# A minibinder for a Chryseolinea DUF4843 domain-containing protein

Target sequence: MKRTLTYLAVTLLSAMIISACKKDDDETYNCPISLSTKAPADGLVVYSVTLESGAGVANLITYQGTSGKVTLNNPDLPFHVTIDVKTDDIISIATNVTAMHGKIAVGYAFSDPGGVVPEVDTQYCEN

Starting binder sequence: QNLEEELEKKIKELIEKIKNPKTRKVAQMLYDEVQKDPKARKIFSETFREFLENSGDEDVVYEAYIKVVRAMKEAQ

All structures and binding effects described here were computed, not measured.

## Helices 2 and 4 across the target's strands

Predicted binding after Y62F + R70Y was greatly reduced. The binder's Tyr62 had rested on target Val46 and His80, while its Arg70 lay against target Val120 and hydrogen-bonded to Thr122. The mutant could not be placed reliably on the target, so neither mutation could be singled out. The starting sequence remained the working design, the base and comparison for each mutant until one improved on it.

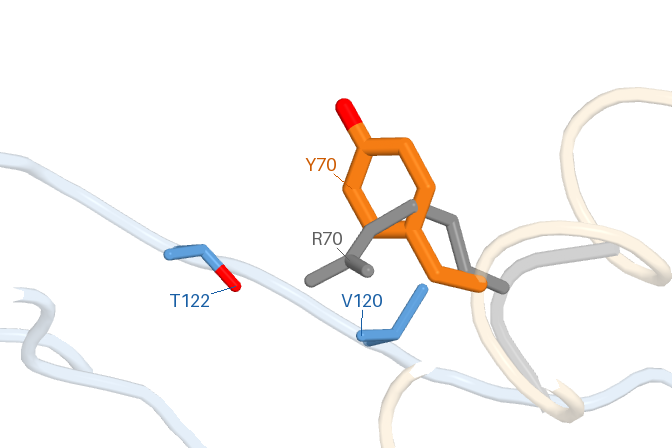
R70Y is shown with the old side chain in gray, the new one in orange, and target Val120 and Thr122 in blue. Each close-up shows one of several predicted models, with close polar atoms joined by dashes; only those that persist from model to model count as bonds in the text.

Following K22E + K36E, modelled binding was enhanced. Binder residue 22 only grazed target Thr82 before and after, and residue 36 gave up a faint contact with target Pro113 and Gly114. Nearby, the binder's Glu33 traded a hydrogen bond to the target's Gly115 backbone for one to Ser111. These contacts explained little, though replacing lysines with glutamates may have suited the target's net negative charge. This mutant became the working design.

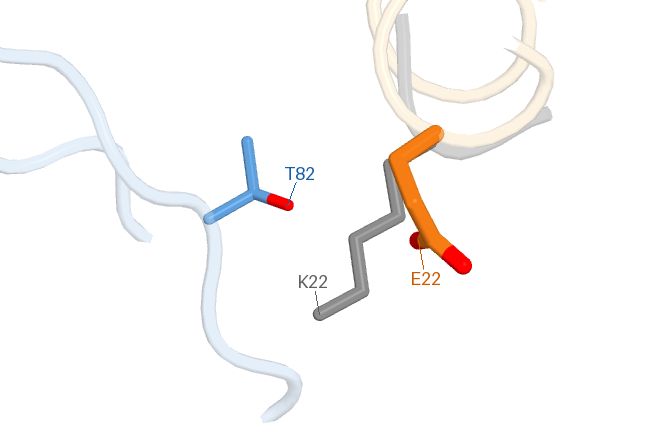
K22E is shown beside target Thr82.

With M29Q + E33A + Y62T, predicted affinity fell sharply, and no dependable complex emerged. In helix 2, Met29 had covered target Leu44, Asp112 and Pro113, and Glu33 had bonded to target Ser111. Making binder position 29 polar while shortening positions 33 and 62 probably weakened the hold of both helices at once.

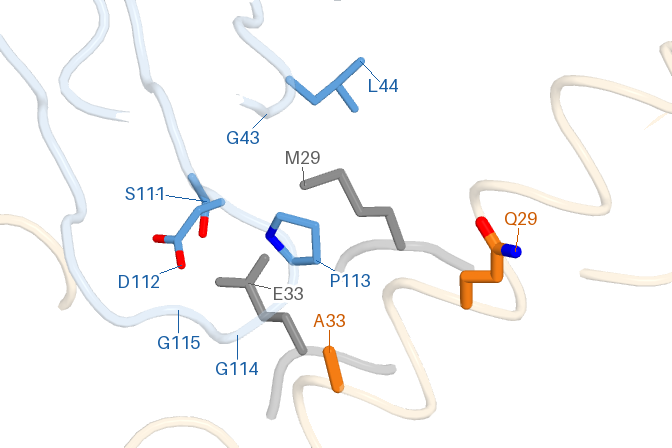
M29Q + E33A is overlaid on the earlier pose near target Leu44 and Ser111 to Gly115.

The M29E mutant's engagement with the target was expected to fade severely, and its placement was uncertain. This single mutation isolated binder position 29. A carboxylate is costly to bury against nonpolar side chains such as target Leu44 and Pro113, and it may also have been repelled by target Asp112.

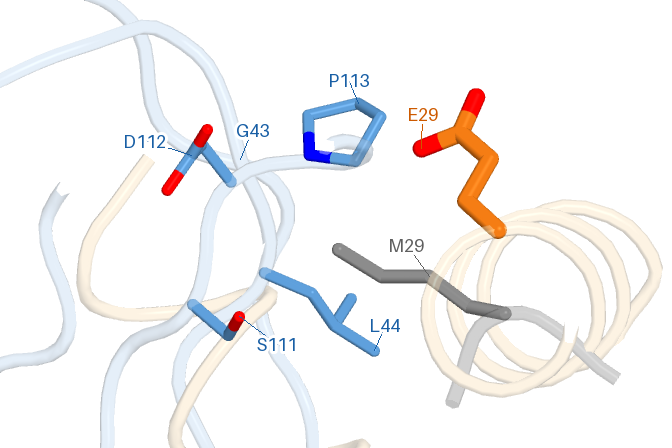
M29E is overlaid on the earlier pose near target Leu44, Asp112 and Pro113.

With K25I + E33Y + K73L in place, the binder was predicted to bind far worse. Its Lys25 and Lys73 had formed salt bridges with target Asp84 and Glu119, respectively, which isoleucine and leucine cannot do. Losing those charges was a plausible cause, but without a trustworthy pose the bulky tyrosine at binder position 33 could not be ruled out.

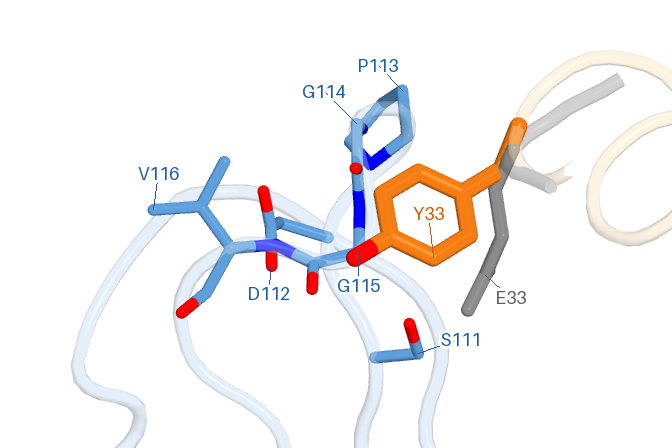
E33Y is overlaid on the earlier pose beside target Ser111 to Val116.

## Around target His80, Thr82 and Ala109

Computed binding after D59Y was much weaker. The binder's Asp59, in helix 4, had sat against target Pro78 and His80. The mutant had no well-defined binding mode, so the cause was uncertain: the ring may have been too large for this spot, or the histidine may have favored an acidic neighbor.

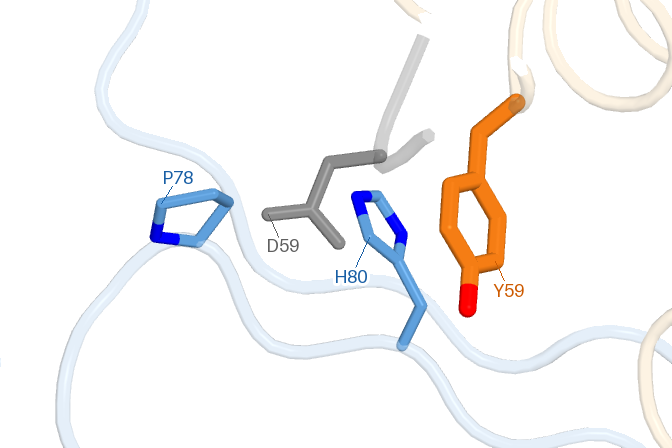
D59Y is overlaid on the earlier pose beside target Pro78 and His80.

Following V26F + E33A + R70M, predicted binding was heavily reduced. The binder's Phe26 reached target Leu44 and Val46 as well as Thr82, but its Ala33 and Met70 gave up the hydrogen bonds to target Ser111 and Thr122. Binder Lys25 also lost its salt bridge, and Met29 came away from target Asp112 and Pro113. The larger ring may have displaced helix 2, although its effect was not isolated.

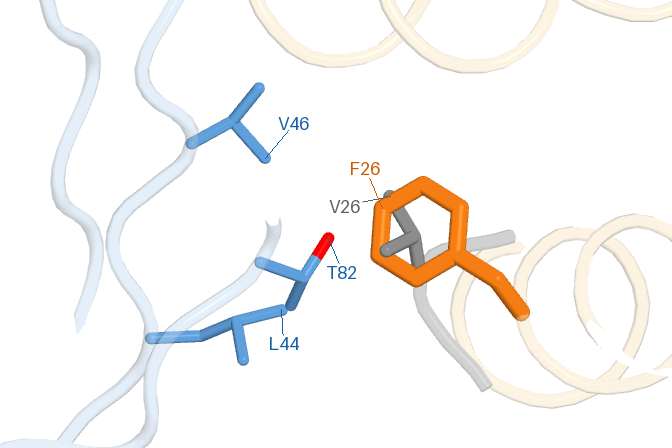
V26F is shown with target Leu44, Val46 and Thr82.

With K25E + I66R + M72L, modelled affinity dropped steeply, leaving no credible pose. The mutations put a negative charge where the binder had paired with target Asp84, and a long, charged side chain where its Ile66 had lain on target Ala109. Either seemed more disruptive than the conservative swap at binder position 72, next to target Pro118.

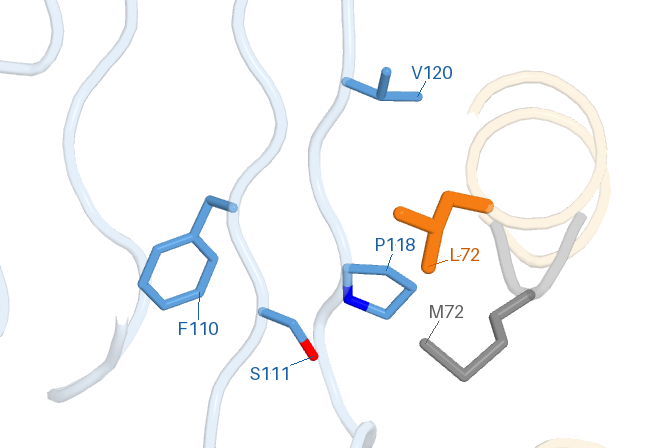
M72L is overlaid on the earlier pose near target Phe110, Pro118 and Val120.

The V26Q mutant was predicted to engage the target far more weakly, and it found no settled position. The binder's Val26 had made a compact contact with target Thr82. Glutamine is longer and polar, so the result suggested that this part of helix 2 needed a small nonpolar side chain.

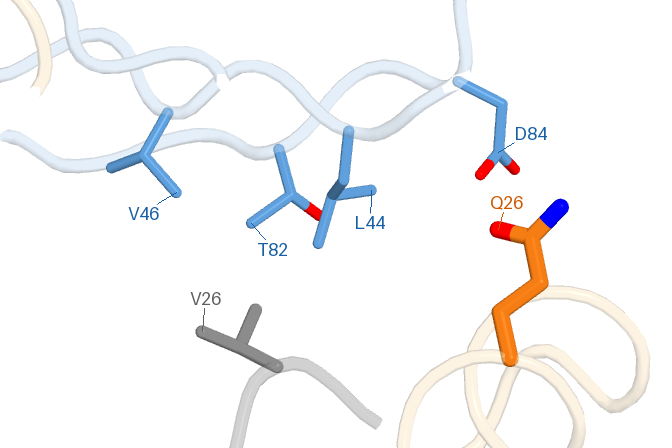
V26Q is overlaid on the earlier pose near target Leu44, Val46, Thr82 and Asp84.

With E22Q + V69I + K73E in place, expected binding was much poorer. The binder's Val69 had fitted among target Ala109, Phe110 and Pro118, where isoleucine might have been crowded. Reversing the charge at binder position 73 probably turned attraction to target Glu119 into repulsion, whereas Glu22 of the binder had little contact to lose. No reliable structure was available to separate these effects.

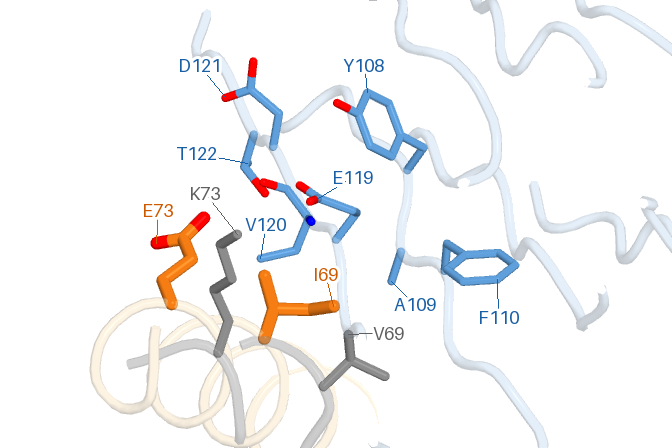
V69I + K73E is overlaid on the earlier pose near target Ala109, Phe110, Glu119 and Val120.

Predicted binding after Y62W was greatly diminished. Tryptophan kept the contacts with target Val46 and His80 and extended to Thr82, and helix 4 gained packing elsewhere. However, binder Val26 lost target Thr82, and binder Met29 lost target Asp112. The larger ring apparently took space from helix 2, a cost the added packing did not repay.

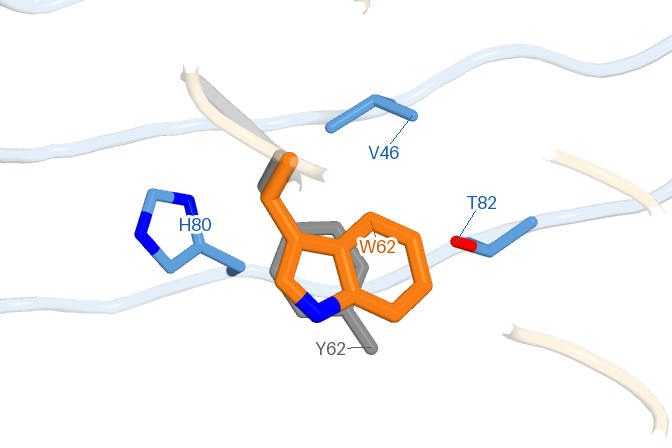
Y62W is shown with target Val46, His80 and Thr82.

Following E63D + Y65A, computed binding was severely reduced, with no clear docking arrangement. The binder's Glu63 had made no lasting contact, but its Tyr65 had lain against target Leu44, Val46 and Ala109 and hydrogen-bonded to the backbone of Leu44 and Ser111. Alanine offers neither the ring nor the hydroxyl, making Y65A the likelier cause.

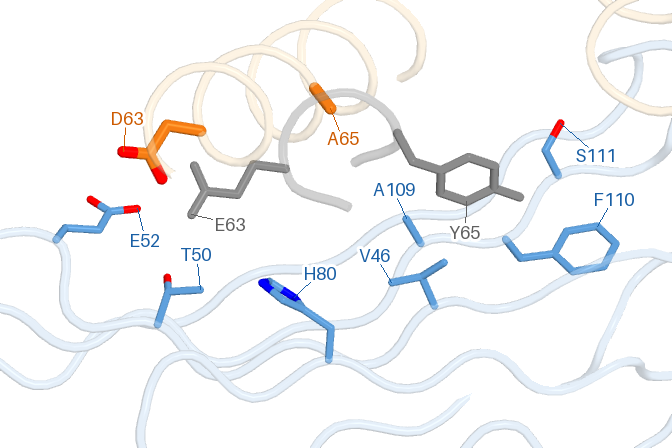
E63D + Y65A is overlaid on the earlier pose near target Val46, His80, Ala109 and Ser111.

With V26S + R70Q, predicted affinity fell a long way, and the binder's position became uncertain. Serine offered less nonpolar surface to target Thr82, while glutamine may have been too short to lie along target Val120 and still reach Thr122. The working design continued to carry only K22E + K36E.

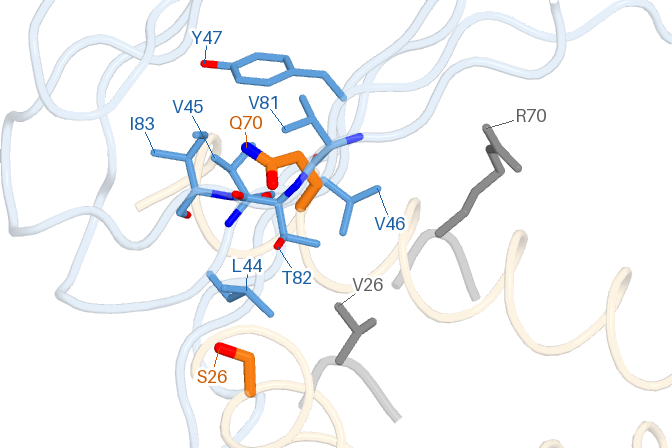
V26S + R70Q is overlaid on the earlier pose, with target Leu44 to Tyr47 and Val81 to Ile83 drawn.

## The target's Asp112 to Pro118 loop and its neighbors

The M29F mutant's modelled engagement with the target strengthened. Phenylalanine kept methionine's contacts with target Leu44, Asp112 and Pro113 and added Ser111, while the binder's Glu33 regained its hydrogen bond to the target's Gly115 backbone. A flat, nonpolar ring probably covered the leucine and proline more fully, in keeping with the poor result for glutamate here. M29F joined the working design.

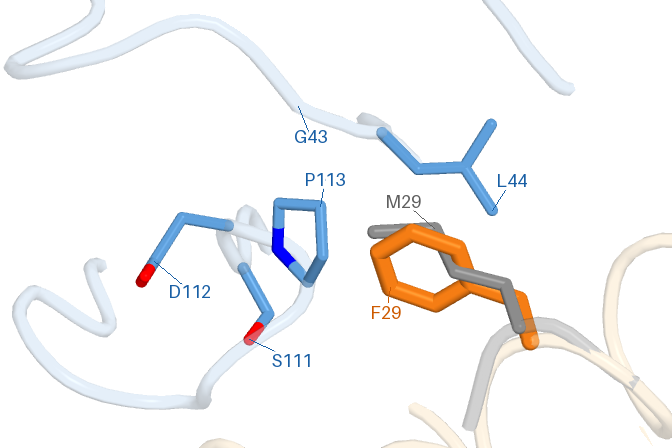
M29F is shown with target Leu44, Ser111, Asp112 and Pro113.

With V26I + Y62F + K73R in place, the binder was expected to bind far worse. Its Arg73 preserved the salt bridge to target Glu119 and the packing against Pro118 and Val120. However, binder residues 26 and 62 both lost touch with target Val46, and binder Glu33 stopped packing against target Gly115. These modest shifts did not fully explain so large a drop.

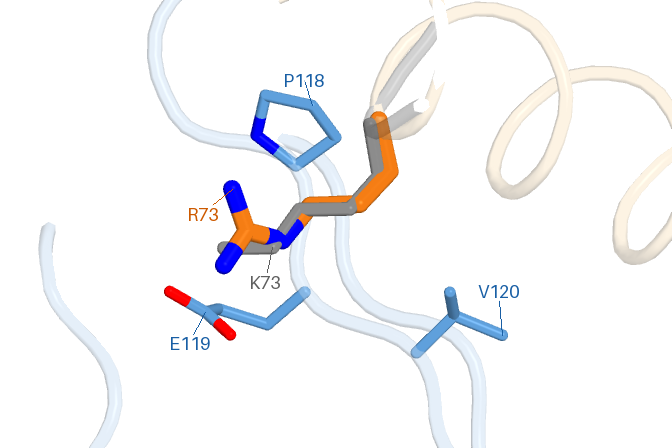
K73R is shown with target Pro118, Glu119 and Val120.

Predicted binding after F29Y + D59A + V69A was strongly reduced. The binder's Tyr29 held target Leu44 and Pro113 but lost Ser111 and Asp112. Its Ala59 no longer held target His80, and its Ala69 only brushed the patch around target Ala109 and Pro118. Binder Lys73 exchanged its salt bridge for a bond to the target's Val120 backbone, and hydrogen bonds to target Gly115 and Val116 disappeared. The interface seemed to loosen broadly, and none of these mutations was kept.

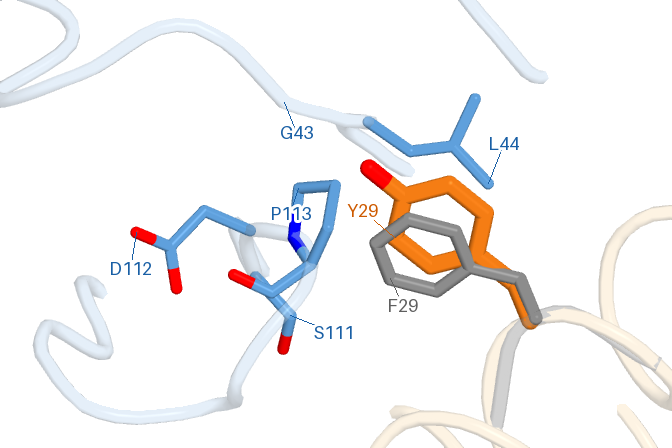
F29Y is shown with target Leu44, Ser111, Asp112 and Pro113.

Following E33I + D37N + Y62M, computed binding was enhanced. The binder's Ile33 gave up glutamate's hydrogen bonds but stayed against target Pro113, while its Asn37 took over bonding to the target's Gly115 backbone. Binder Met62 retained target Val46 and His80, so an aromatic ring was evidently not essential there. New hydrogen bonds also linked binder Glu22 to target Thr82 and binder Asp59 to target His80. No single mutation could be credited, and all three were carried forward.

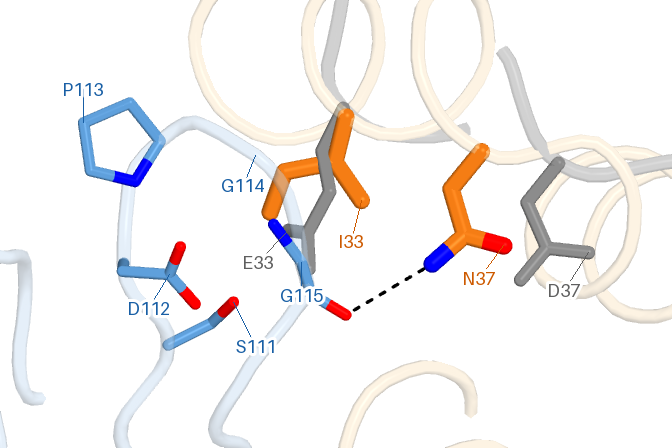
E33I + D37N is shown beside target Ser111 to Gly115.

With I33L + N54S + M72L, predicted affinity rose. Binder residue 33 shifted from target Pro113 to Gly114, whose backbone gained a hydrogen bond with the binder's Asn37. Binder Leu72 kept target Pro118 but released Gly115, and position 54, in helix 3, had no stable contact before or after. A better fit along the glycine loop was a plausible explanation, though the mutations were not separated. All three were kept.

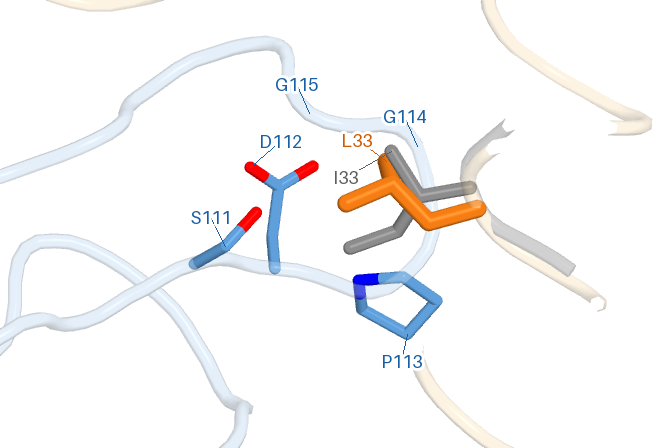
I33L is shown beside target Ser111 to Gly115.

## The whole interface

The best design carried K22E + M29F + E33L + K36E + D37N + N54S + Y62M + M72L. It was predicted to bind far better than the starting binder, with a confidently modelled interface.

Final binder sequence: QNLEEELEKKIKELIEKIKNPETRKVAQFLYDLVQENPKARKIFSETFREFLESSGDEDVVMEAYIKVVRALKEAQ

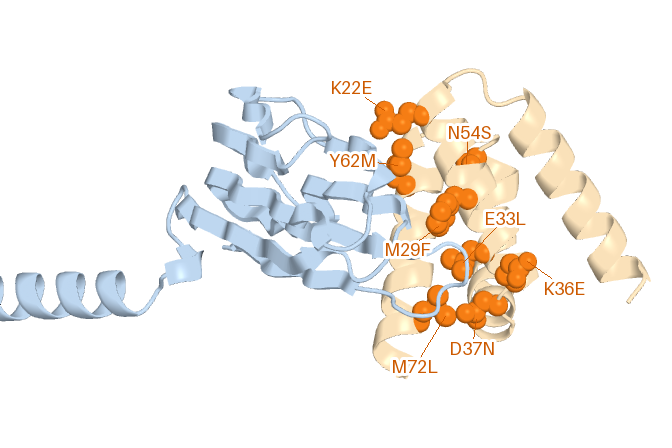
The final complex is shown with the target in pale blue, the binder in pale orange, and side chains that differ from the start as orange spheres.

The predictions favored a nonpolar center over target Leu44, Val46, Ala109 and Pro118. On the binder, that meant phenylalanine at 29, the only gain traced to one mutation, along with a compact valine at 26, methionine or tyrosine at 62, and Tyr65 for both packing and backbone hydrogen bonds. The binder's aliphatic Ile66, Val69 and Leu72 completed this surface.

Around that center, the favored designs paired binder Lys25 and Lys73 with target Asp84 and Glu119, and binder Glu22, Asp59 and Arg70 with target Thr82, His80 and Thr122. The target's Gly114 to Val116 stretch suited an aliphatic side chain at binder position 33, with the binder's Asn37 and Gln76 bonding to its backbone. Most of these preferences rested on combined mutations or contacts alone.

The predictions argued most directly against glutamate at binder position 29, glutamine at 26, tyrosine at 59 and tryptophan at 62. Less directly, they argued against removing or reversing the salt-bridging charges, putting a charge at 66, or trimming 65 or 69 to alanine.